The target is a hemerythrin-like domain-containing protein from Clostridiaceae bacterium.

Target sequence: MTTSYNDMTKQELAKHIEEKYHAYLRENLPRTSELLYTVLSSHGSDYHVLFEVYSLFGQLRAILEQHLLKEETLLFSKLGHGNNAFAKKEIAIDLMKEHDRTRHILNRLKDITNGYDTTNILCSDFKQAYVMLNTITQDLLNHYYLEETMLLKEFV

Starting minibinder sequence: MKISRRQFRRIRRRVPRLLRANPNGDFTRAVIEATRRISDDNRYDFEERGVLLKEVYERLRRERR

The predicted pose of the binder on its target:
């Protein structure tokens, strides 16, 4: 069934985002960190770029874990209970700035990995690390597009 | 992030010990493991850990040349 976001209330949309996108990130960010550490340990001497991949992903994960918590506790929990439109606007502006920072890191990751290209990678764990990075990248871009166009934009 | 001279020296001293203790280990793995210990001791977050490891590895690799 194709989901129609236009028929959701803001509270329903926020719950959908939390259950689909936030839950996905919470499950897969630690898994990706562990796999990247393993791959760096095994291949870092041959692929020095993996040190930068690991560092950029660490930055991404640190931003995202705080971002998800901030969204849930400061915005999502207050939908439908708000006489404080100014506070919601300030939070929404801050969240959109964090989306920009995240997109910048994702662009850097794509650049240094040549779009997560696995063509000449033979190790299955190494391939899987790039596959997981690519999946997280696409999930985040879809996630932010939904939030920005259907939820955050009305507060800015 | 700038590492302190003390932190860097602790990591540097540990690398030869790890190489001797791990016959299948290599320089890169030894640096990664030594840096992990310092990061754990200082409770560094995911960003700090990656930045520290990148900086330490680059410095130690250059020293070996």
């Amino acid at each position: 069934m194709t989901t129609s976001y236009n028929d959701m209330t803001k509270q329903e949309l926020a719950k959908h985002i939390e259950e689909k996108y936030h839950a996905y990130l919470r499950e897969n960010l630690p898994r990706t960190s562990e796999l990247l550490y393993t791959v760096l340990s095994s291949h870092g001497s041959d692929y020095h770029v993996l040190f930068e991949v690991y560092s950029l992903f660490g930055q991404l994960r640190a931003i995202l874990e705080q971002h998800l918590l901030k969204e849930e506790t400061l915005l999502f929990s207050k939908l439908g209970h708000g006489n404080n439109a100014f506070a919601k606007k300030e939070i929404a502006i801050d969240l959109m700035k964090e989306h920009d920072r995240t997109r910048h890191i994702l662009n850097r990751l794509k650049d240094i990995t040549n779009g997560y290209d696995t063509t000449n990678i033979l190790c299955s764990d190494f391939k899987q690390a790039y596959v997981m990075l690519n999946t997280i990248t696409q999930d985040l871009l879809n996630h932010y597009y939904l939030e920005e166009t259907m939820l955050l934009k009305e507060f800015v | 992030m700038k590492i302190s001279r003390r932190q860097f020296r602790r990591i540097r001293r540990r690398v030869p010990r790890l190489l001797r203790a791990n016959p299948n280990g290599d320089f890169t793995r030894a640096v990664i493991e030594a840096t992990r210990r310092i990061s754990d001791d200082n409770r560094y977050d995911f960003e700090e850990r990656g930045v520290l490891l990148k900086e330490v590895y680059e410095r130690l690799r250059r020293e070996r040349r």

All structures and binding effects described here come from computation, not measurement.

The R29F+L53A change seems to hurt predicted binding badly. In the starting design, binder R29 on helix 2 hydrogen-bonds to the backbone of target S41, and binder L53 on helix 3 rests against target F51 and Y54. The variant cannot be placed reliably, and the two effects cannot be separated. The starting design remains the reference, the best so far.

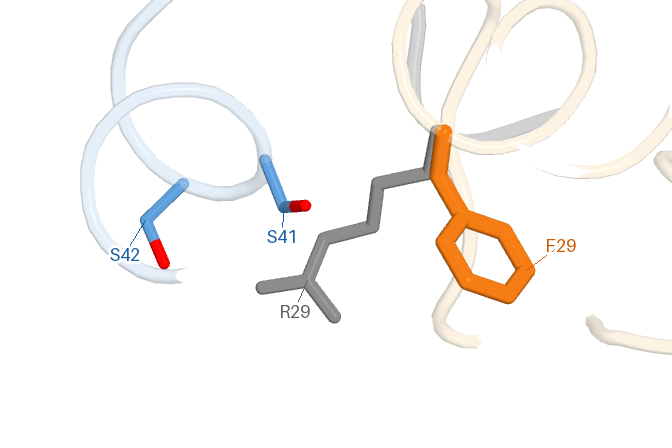
R29F overlaid on the earlier pose near target S41 and S42, with the old side chain gray, the new one orange and target residues blue. Only one of the repeated predictions is pictured each time, with dashes for its possible hydrogen bonds; some don't hold up in repeat predictions, and the text doesn't count them.

Introducing V51N is expected to leave binding about the same. On helix 3, the binder's valine only grazes target S55, whereas asparagine hydrogen-bonds to it. The bond may merely repay the cost of taking an amide out of water. The replacement is not kept.

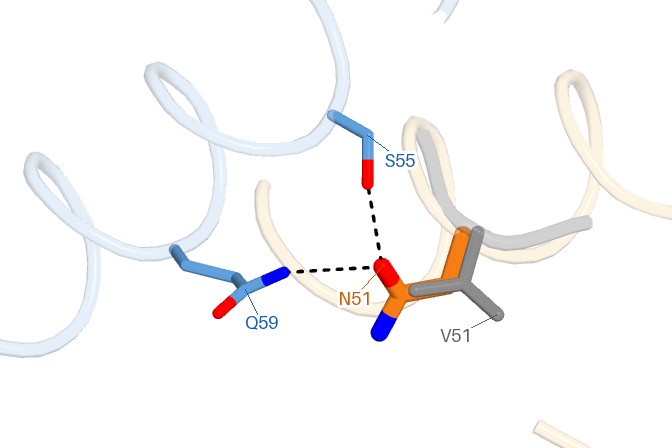
V51N beside target S55 and Q59.

For V51L+R61D, the computed consequence for complex formation is little difference. Leucine brushes target S55 and Q59, while aspartate, late in helix 3, gives up most of the arginine's contact with target H48. That arginine contact appears dispensable, and the reference stands.

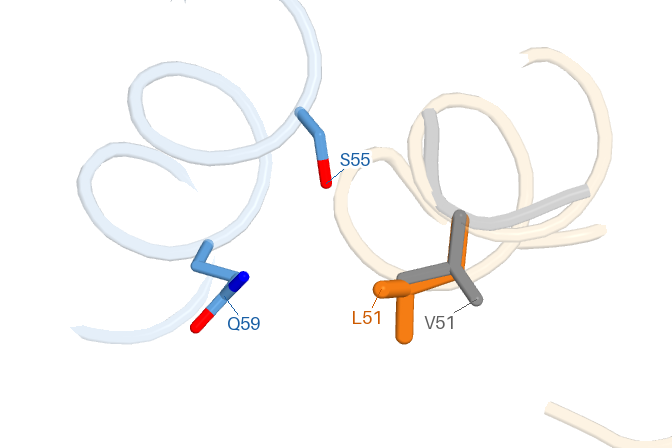
V51L beside target S55 and Q59.

According to the prediction, R29L+R61N makes the binder no better or worse at holding the target. Leucine trades the backbone hydrogen bond for packing against target S41, and asparagine hardly reaches target H48. Binder E47 meets target G58, but binder E58 nears the like-charged target E52. These effects may cancel, and neither replacement is kept.

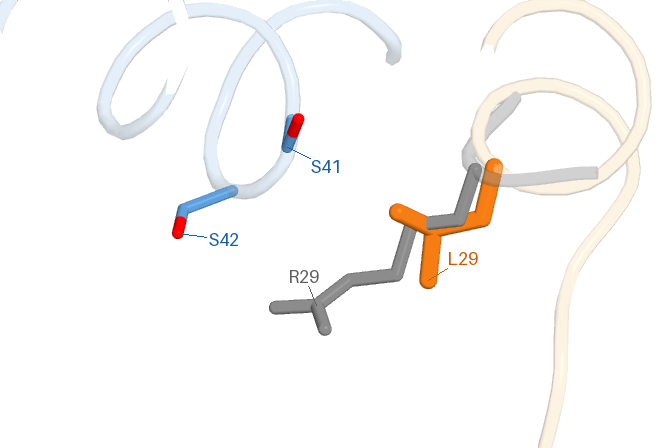
R29L near target S41 and S42.

If R36A+L53W were made, modelled binding would probably be severely compromised. Alanine removes the helix 2 side chain lying against target Y37, and tryptophan may be too large for the leucine's place against target F51 and Y54. With no dependable pose, either could be responsible. Both are dropped.

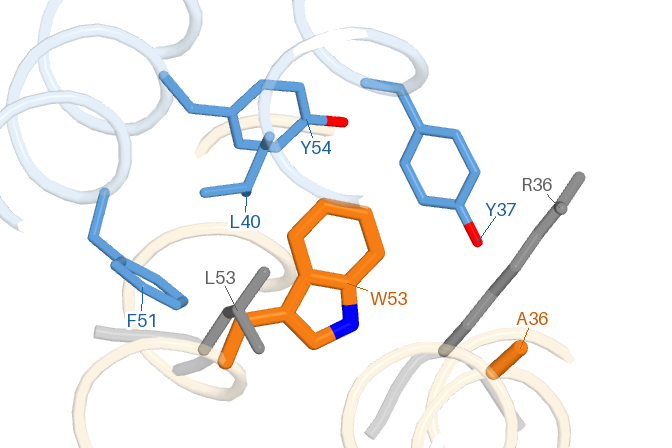
L53W+R36A with target Y37, L40, F51 and Y54.

The model says T28A strengthens the interface. The helix 2 threonine touches target G44, S45 and F51, and alanine retains the latter two. Binder D26 gains a hydrogen bond to target S45, and binder E47 and V51 settle against target G58 and Q59. Binder L53 loses contact with target Y54, and binder K54 loses its salt bridge to target E52. A smaller, helix-favoring residue plausibly lets the binder seat better. This design becomes the reference.

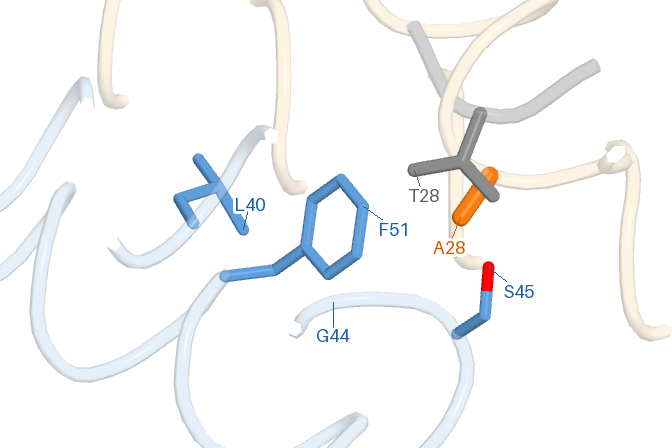
T28A among target L40, G44, S45 and F51.

The R29K+K54Y change seems to help in the model. On helix 3, tyrosine keeps the old lysine's packing against target F51, E52 and S55 and adds a hydrogen bond to E52. Binder position 29 loses its bond to target S41, as binder R61 does to target H48. The contacts suggest the tyrosine as the source of the gain, but it is not tested alone. Both replacements enter the reference.

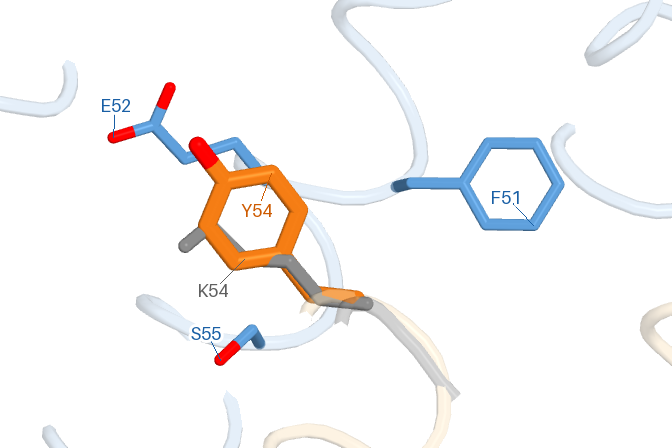
K54Y with target F51, E52 and S55.

Introducing D26S+Y54R is predicted to lower binding sharply. The loop serine preserves the hydrogen bond to target S45. Arginine still lies against target F51, E52 and S55, but lacks the tyrosine's bond to E52. Losing that ring and bond may matter, though so may losing the aspartate's charge. The reference is unchanged.

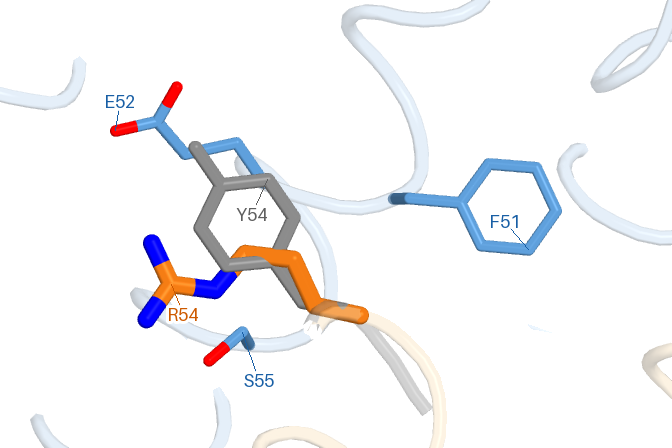
Y54R with target F51, E52 and S55.

For K29F+R61M, the computed result is a loss in complex formation. Phenylalanine, like lysine, only skims target S41, so its ring finds little to bury against. Methionine makes less contact with target H48 than arginine does. Binder D26 packs more closely on target S45, apparently without compensating, and the pair is discarded.

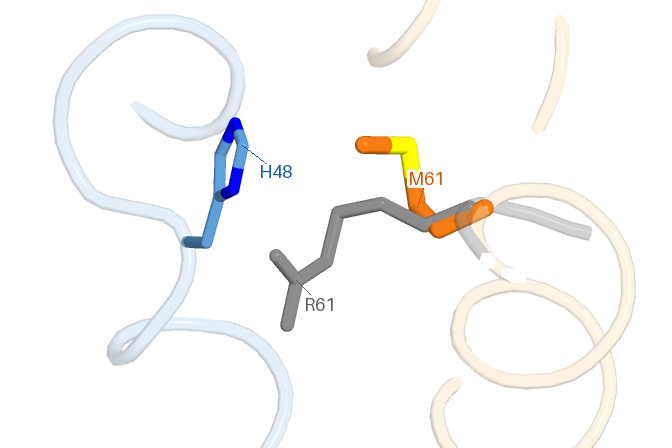
R61M beside target H48.

According to the prediction, L53P+Y57F makes the binder much worse at holding the target. Both original residues touch target F51, and binder Y57 also hydrogen-bonds to target H48. Proline could distort helix 3, while phenylalanine lacks the bonding hydroxyl. No reliable complex emerges to distinguish these explanations, and the reference stays.

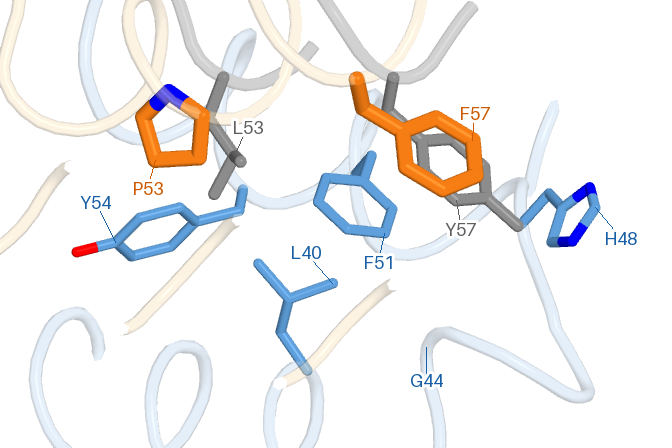
Y57F+L53P with target L40, G44, H48, F51 and Y54.

If K29F were made alone, predicted binding would probably be compromised. Both side chains make only glancing contact with target S41, so the contacts do not explain the loss. An exposed aromatic ring may be unfavorable, and this replacement could account for the K29F+R61M result. Lysine stays.

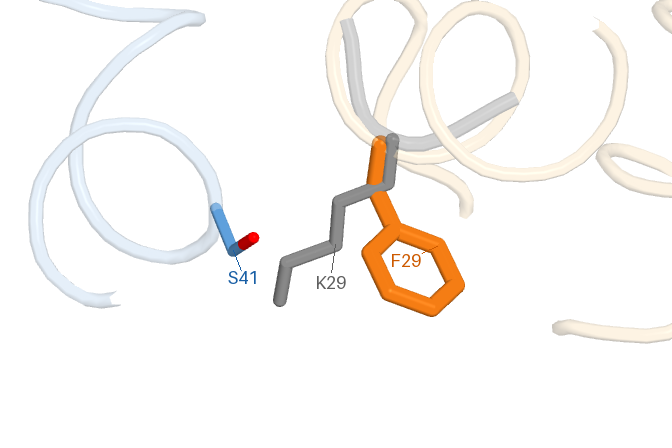
K29F beside target S41.

The model says R43G+Y57F leaves the interface about as strong. Binder loop position 43 has no lasting target contact either way. Phenylalanine loses the hydrogen bond to target H48 but still lies against H48 and F51, suggesting that the ring matters more than the hydroxyl. Neither replacement is adopted.

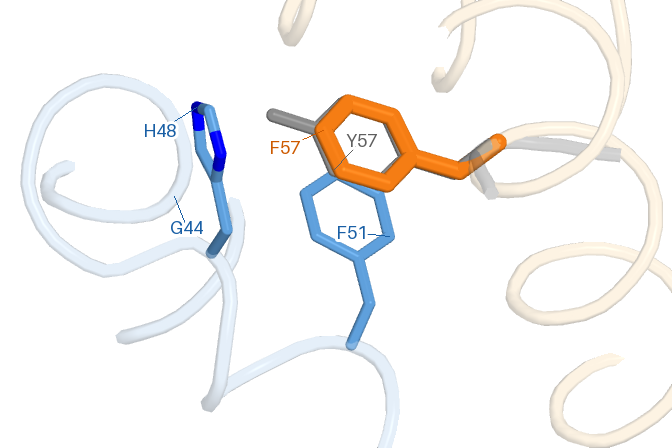
Y57F with target G44, H48 and F51.

The F46D+Y54W change seems to hurt computed binding greatly. Binder F46 on helix 3 covers target G58, R61 and A62. Aspartate instead touches target S33, hydrogen-bonds to target Y54 and forms a salt bridge with target R61. Tryptophan keeps the tyrosine's packing but not its bond to target E52. Binder R49 gains contacts with target Y37 and Y54, while binder V51 and R61 lose their packing. The helix appears to shift, with new polar bonds failing to make up for the old fit. Both replacements are dropped.

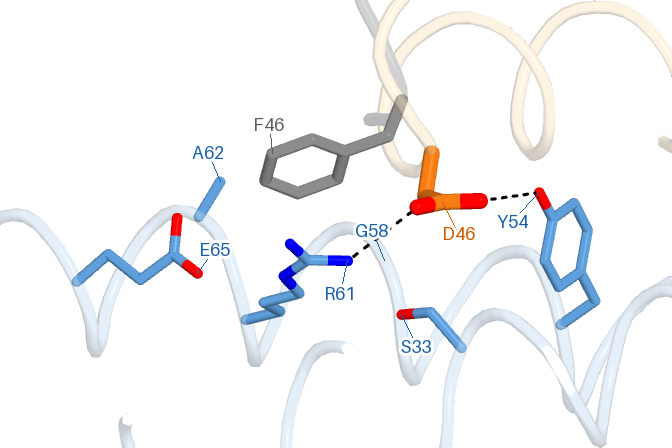
F46D with target S33, Y54, G58, R61, A62 and E65.

Introducing G50A+R61Y is predicted to raise binding. Alanine rests against target Y54, which glycine scarcely reaches, and may also steady helix 3. Tyrosine keeps contact with target H48 and adds a hydrogen bond to it. Binder A28 gains a backbone hydrogen bond with target S45, and binder K29 and L53 close onto target S41 and Y54. The credit cannot be divided, and the pair joins the reference.

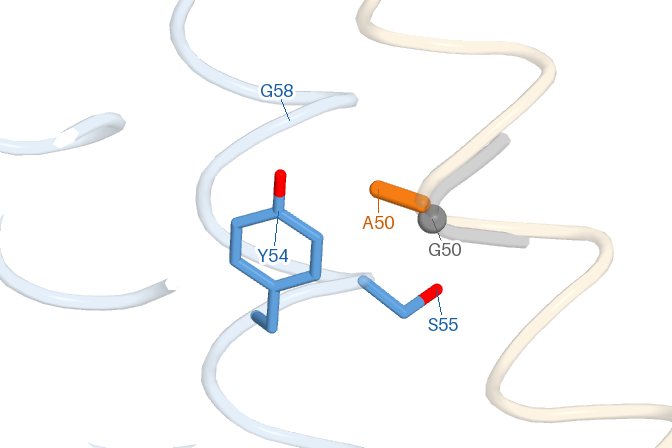
G50A with target Y54, S55 and G58.

For E55K+Y57F, the modelled effect on complex formation is negligible. Binder position 55 makes no steady target contact with either charge. Phenylalanine keeps its packing, although binder positions 57 and 61 both lose hydrogen bonds to target H48. The recently gained contacts of binder A28 and K29 also lapse, so they appear nonessential. The reference stands.

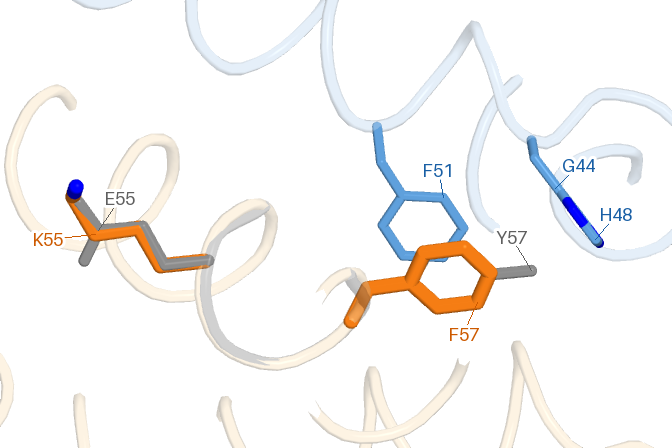
Y57F+E55K, with target G44, H48 and F51.

According to the prediction, L53P+Y57F makes the current reference worse at holding the target. This time a pose is obtained: proline touches target F51 but loses target Y54, and phenylalanine packs without bonding to target H48. Binder A28 and K29 also lose contacts, suggesting a disturbance that reaches helix 2. The pair is dropped.

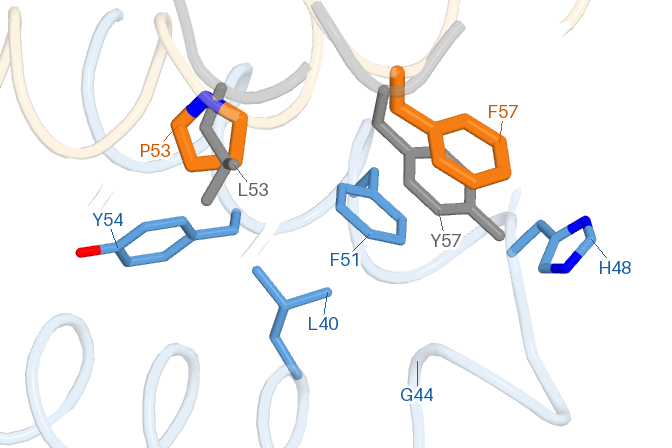
Y57F+L53P near target L40, G44, H48, F51 and Y54.

If Y57F+R62K were made, predicted binding would probably be little changed. Binder position 62 has no consistent target contact. The phenylalanine stays against target H48 and F51, and losing the hydrogen bonds from binder positions 57 and 61 again seems tolerable. Neither replacement is kept.

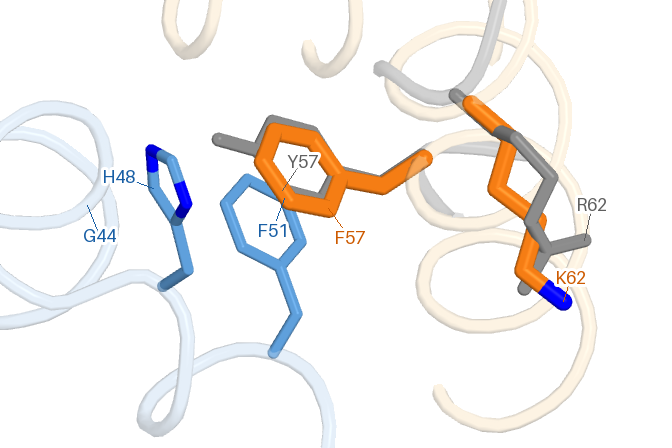
Y57F+R62K, with target G44, H48 and F51.

The model says V51I+L53P weakens the interface. Isoleucine preserves the valine's contact with target Q59, while proline again fails to reach target Y54. Binder A28, K29 and E47 lose contacts too. Proline is the likelier cause, since every design containing it falls behind. The reference is retained.

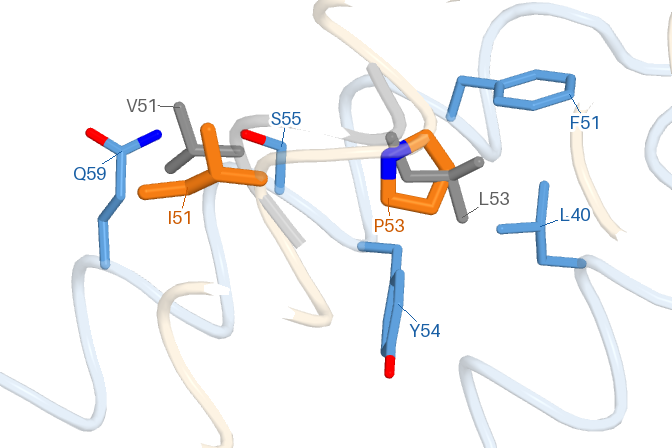
L53P+V51I with target L40, F51, Y54, S55 and Q59.

The Y57F change alone seems to do next to nothing to predicted binding. The ring still covers target H48 and F51, although both binder hydrogen bonds to H48 disappear. This points to proline as the cause of the L53P+Y57F loss. Tyrosine stays.

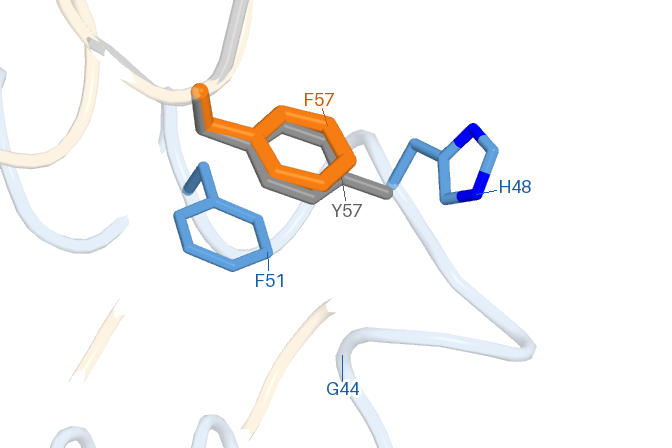
Y57F beside target G44, H48 and F51.

The best design overall carries T28A+R29K+G50A+K54Y+R61Y. It has a confidently modelled interface and is predicted to bind far better than the starting design.

Final sequence: MKISRRQFRRIRRRVPRLLRANPNGDFAKAVIEATRRISDDNRYDFEERAVLLYEVYERLYRERR

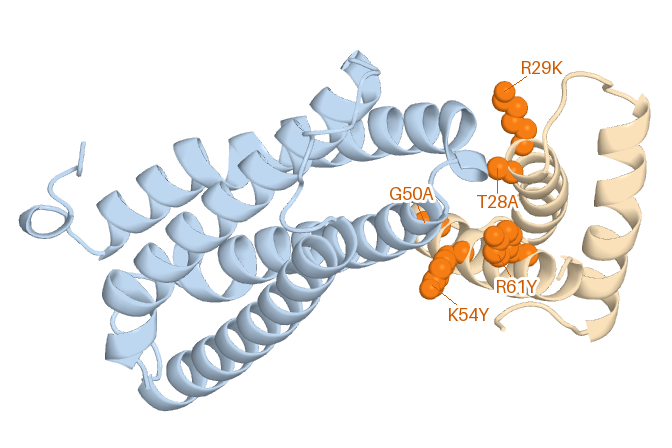
The whole final complex, with the target pale blue, the binder pale orange and side chains that differ from the start as orange spheres.

The predictions favor a binder that packs two helices closely around target F51. On binder helix 2, they favor a small alanine at 28 against target G44 and S45, with nearby loop residue D26 bonding to S45. Binder I32 covers target Y37, L40, S41 and F51, though it is never varied. Binder position 29 accepts lysine or arginine, and apparently leucine, but disfavors phenylalanine.

On binder helix 3, the favored set is F46 over target G58, R61 and A62, A50 against target Y54, and L53 against target F51 and Y54. Tyrosine at binder 54 bonds to target E52, and aromatic rings at binder 57 and 61 meet target H48, where their hydrogen bonds appear optional. Most of this evidence comes from paired replacements. Binder positions 43, 51, 55 and 62 appear tolerant.

The predictions argue against proline at binder 53. With less certain attribution, they also disfavor alanine or tryptophan there, aspartate at 46, and arginine or tryptophan at 54. An added polar bond does not by itself improve predicted binding, so close packing and intact helices come first.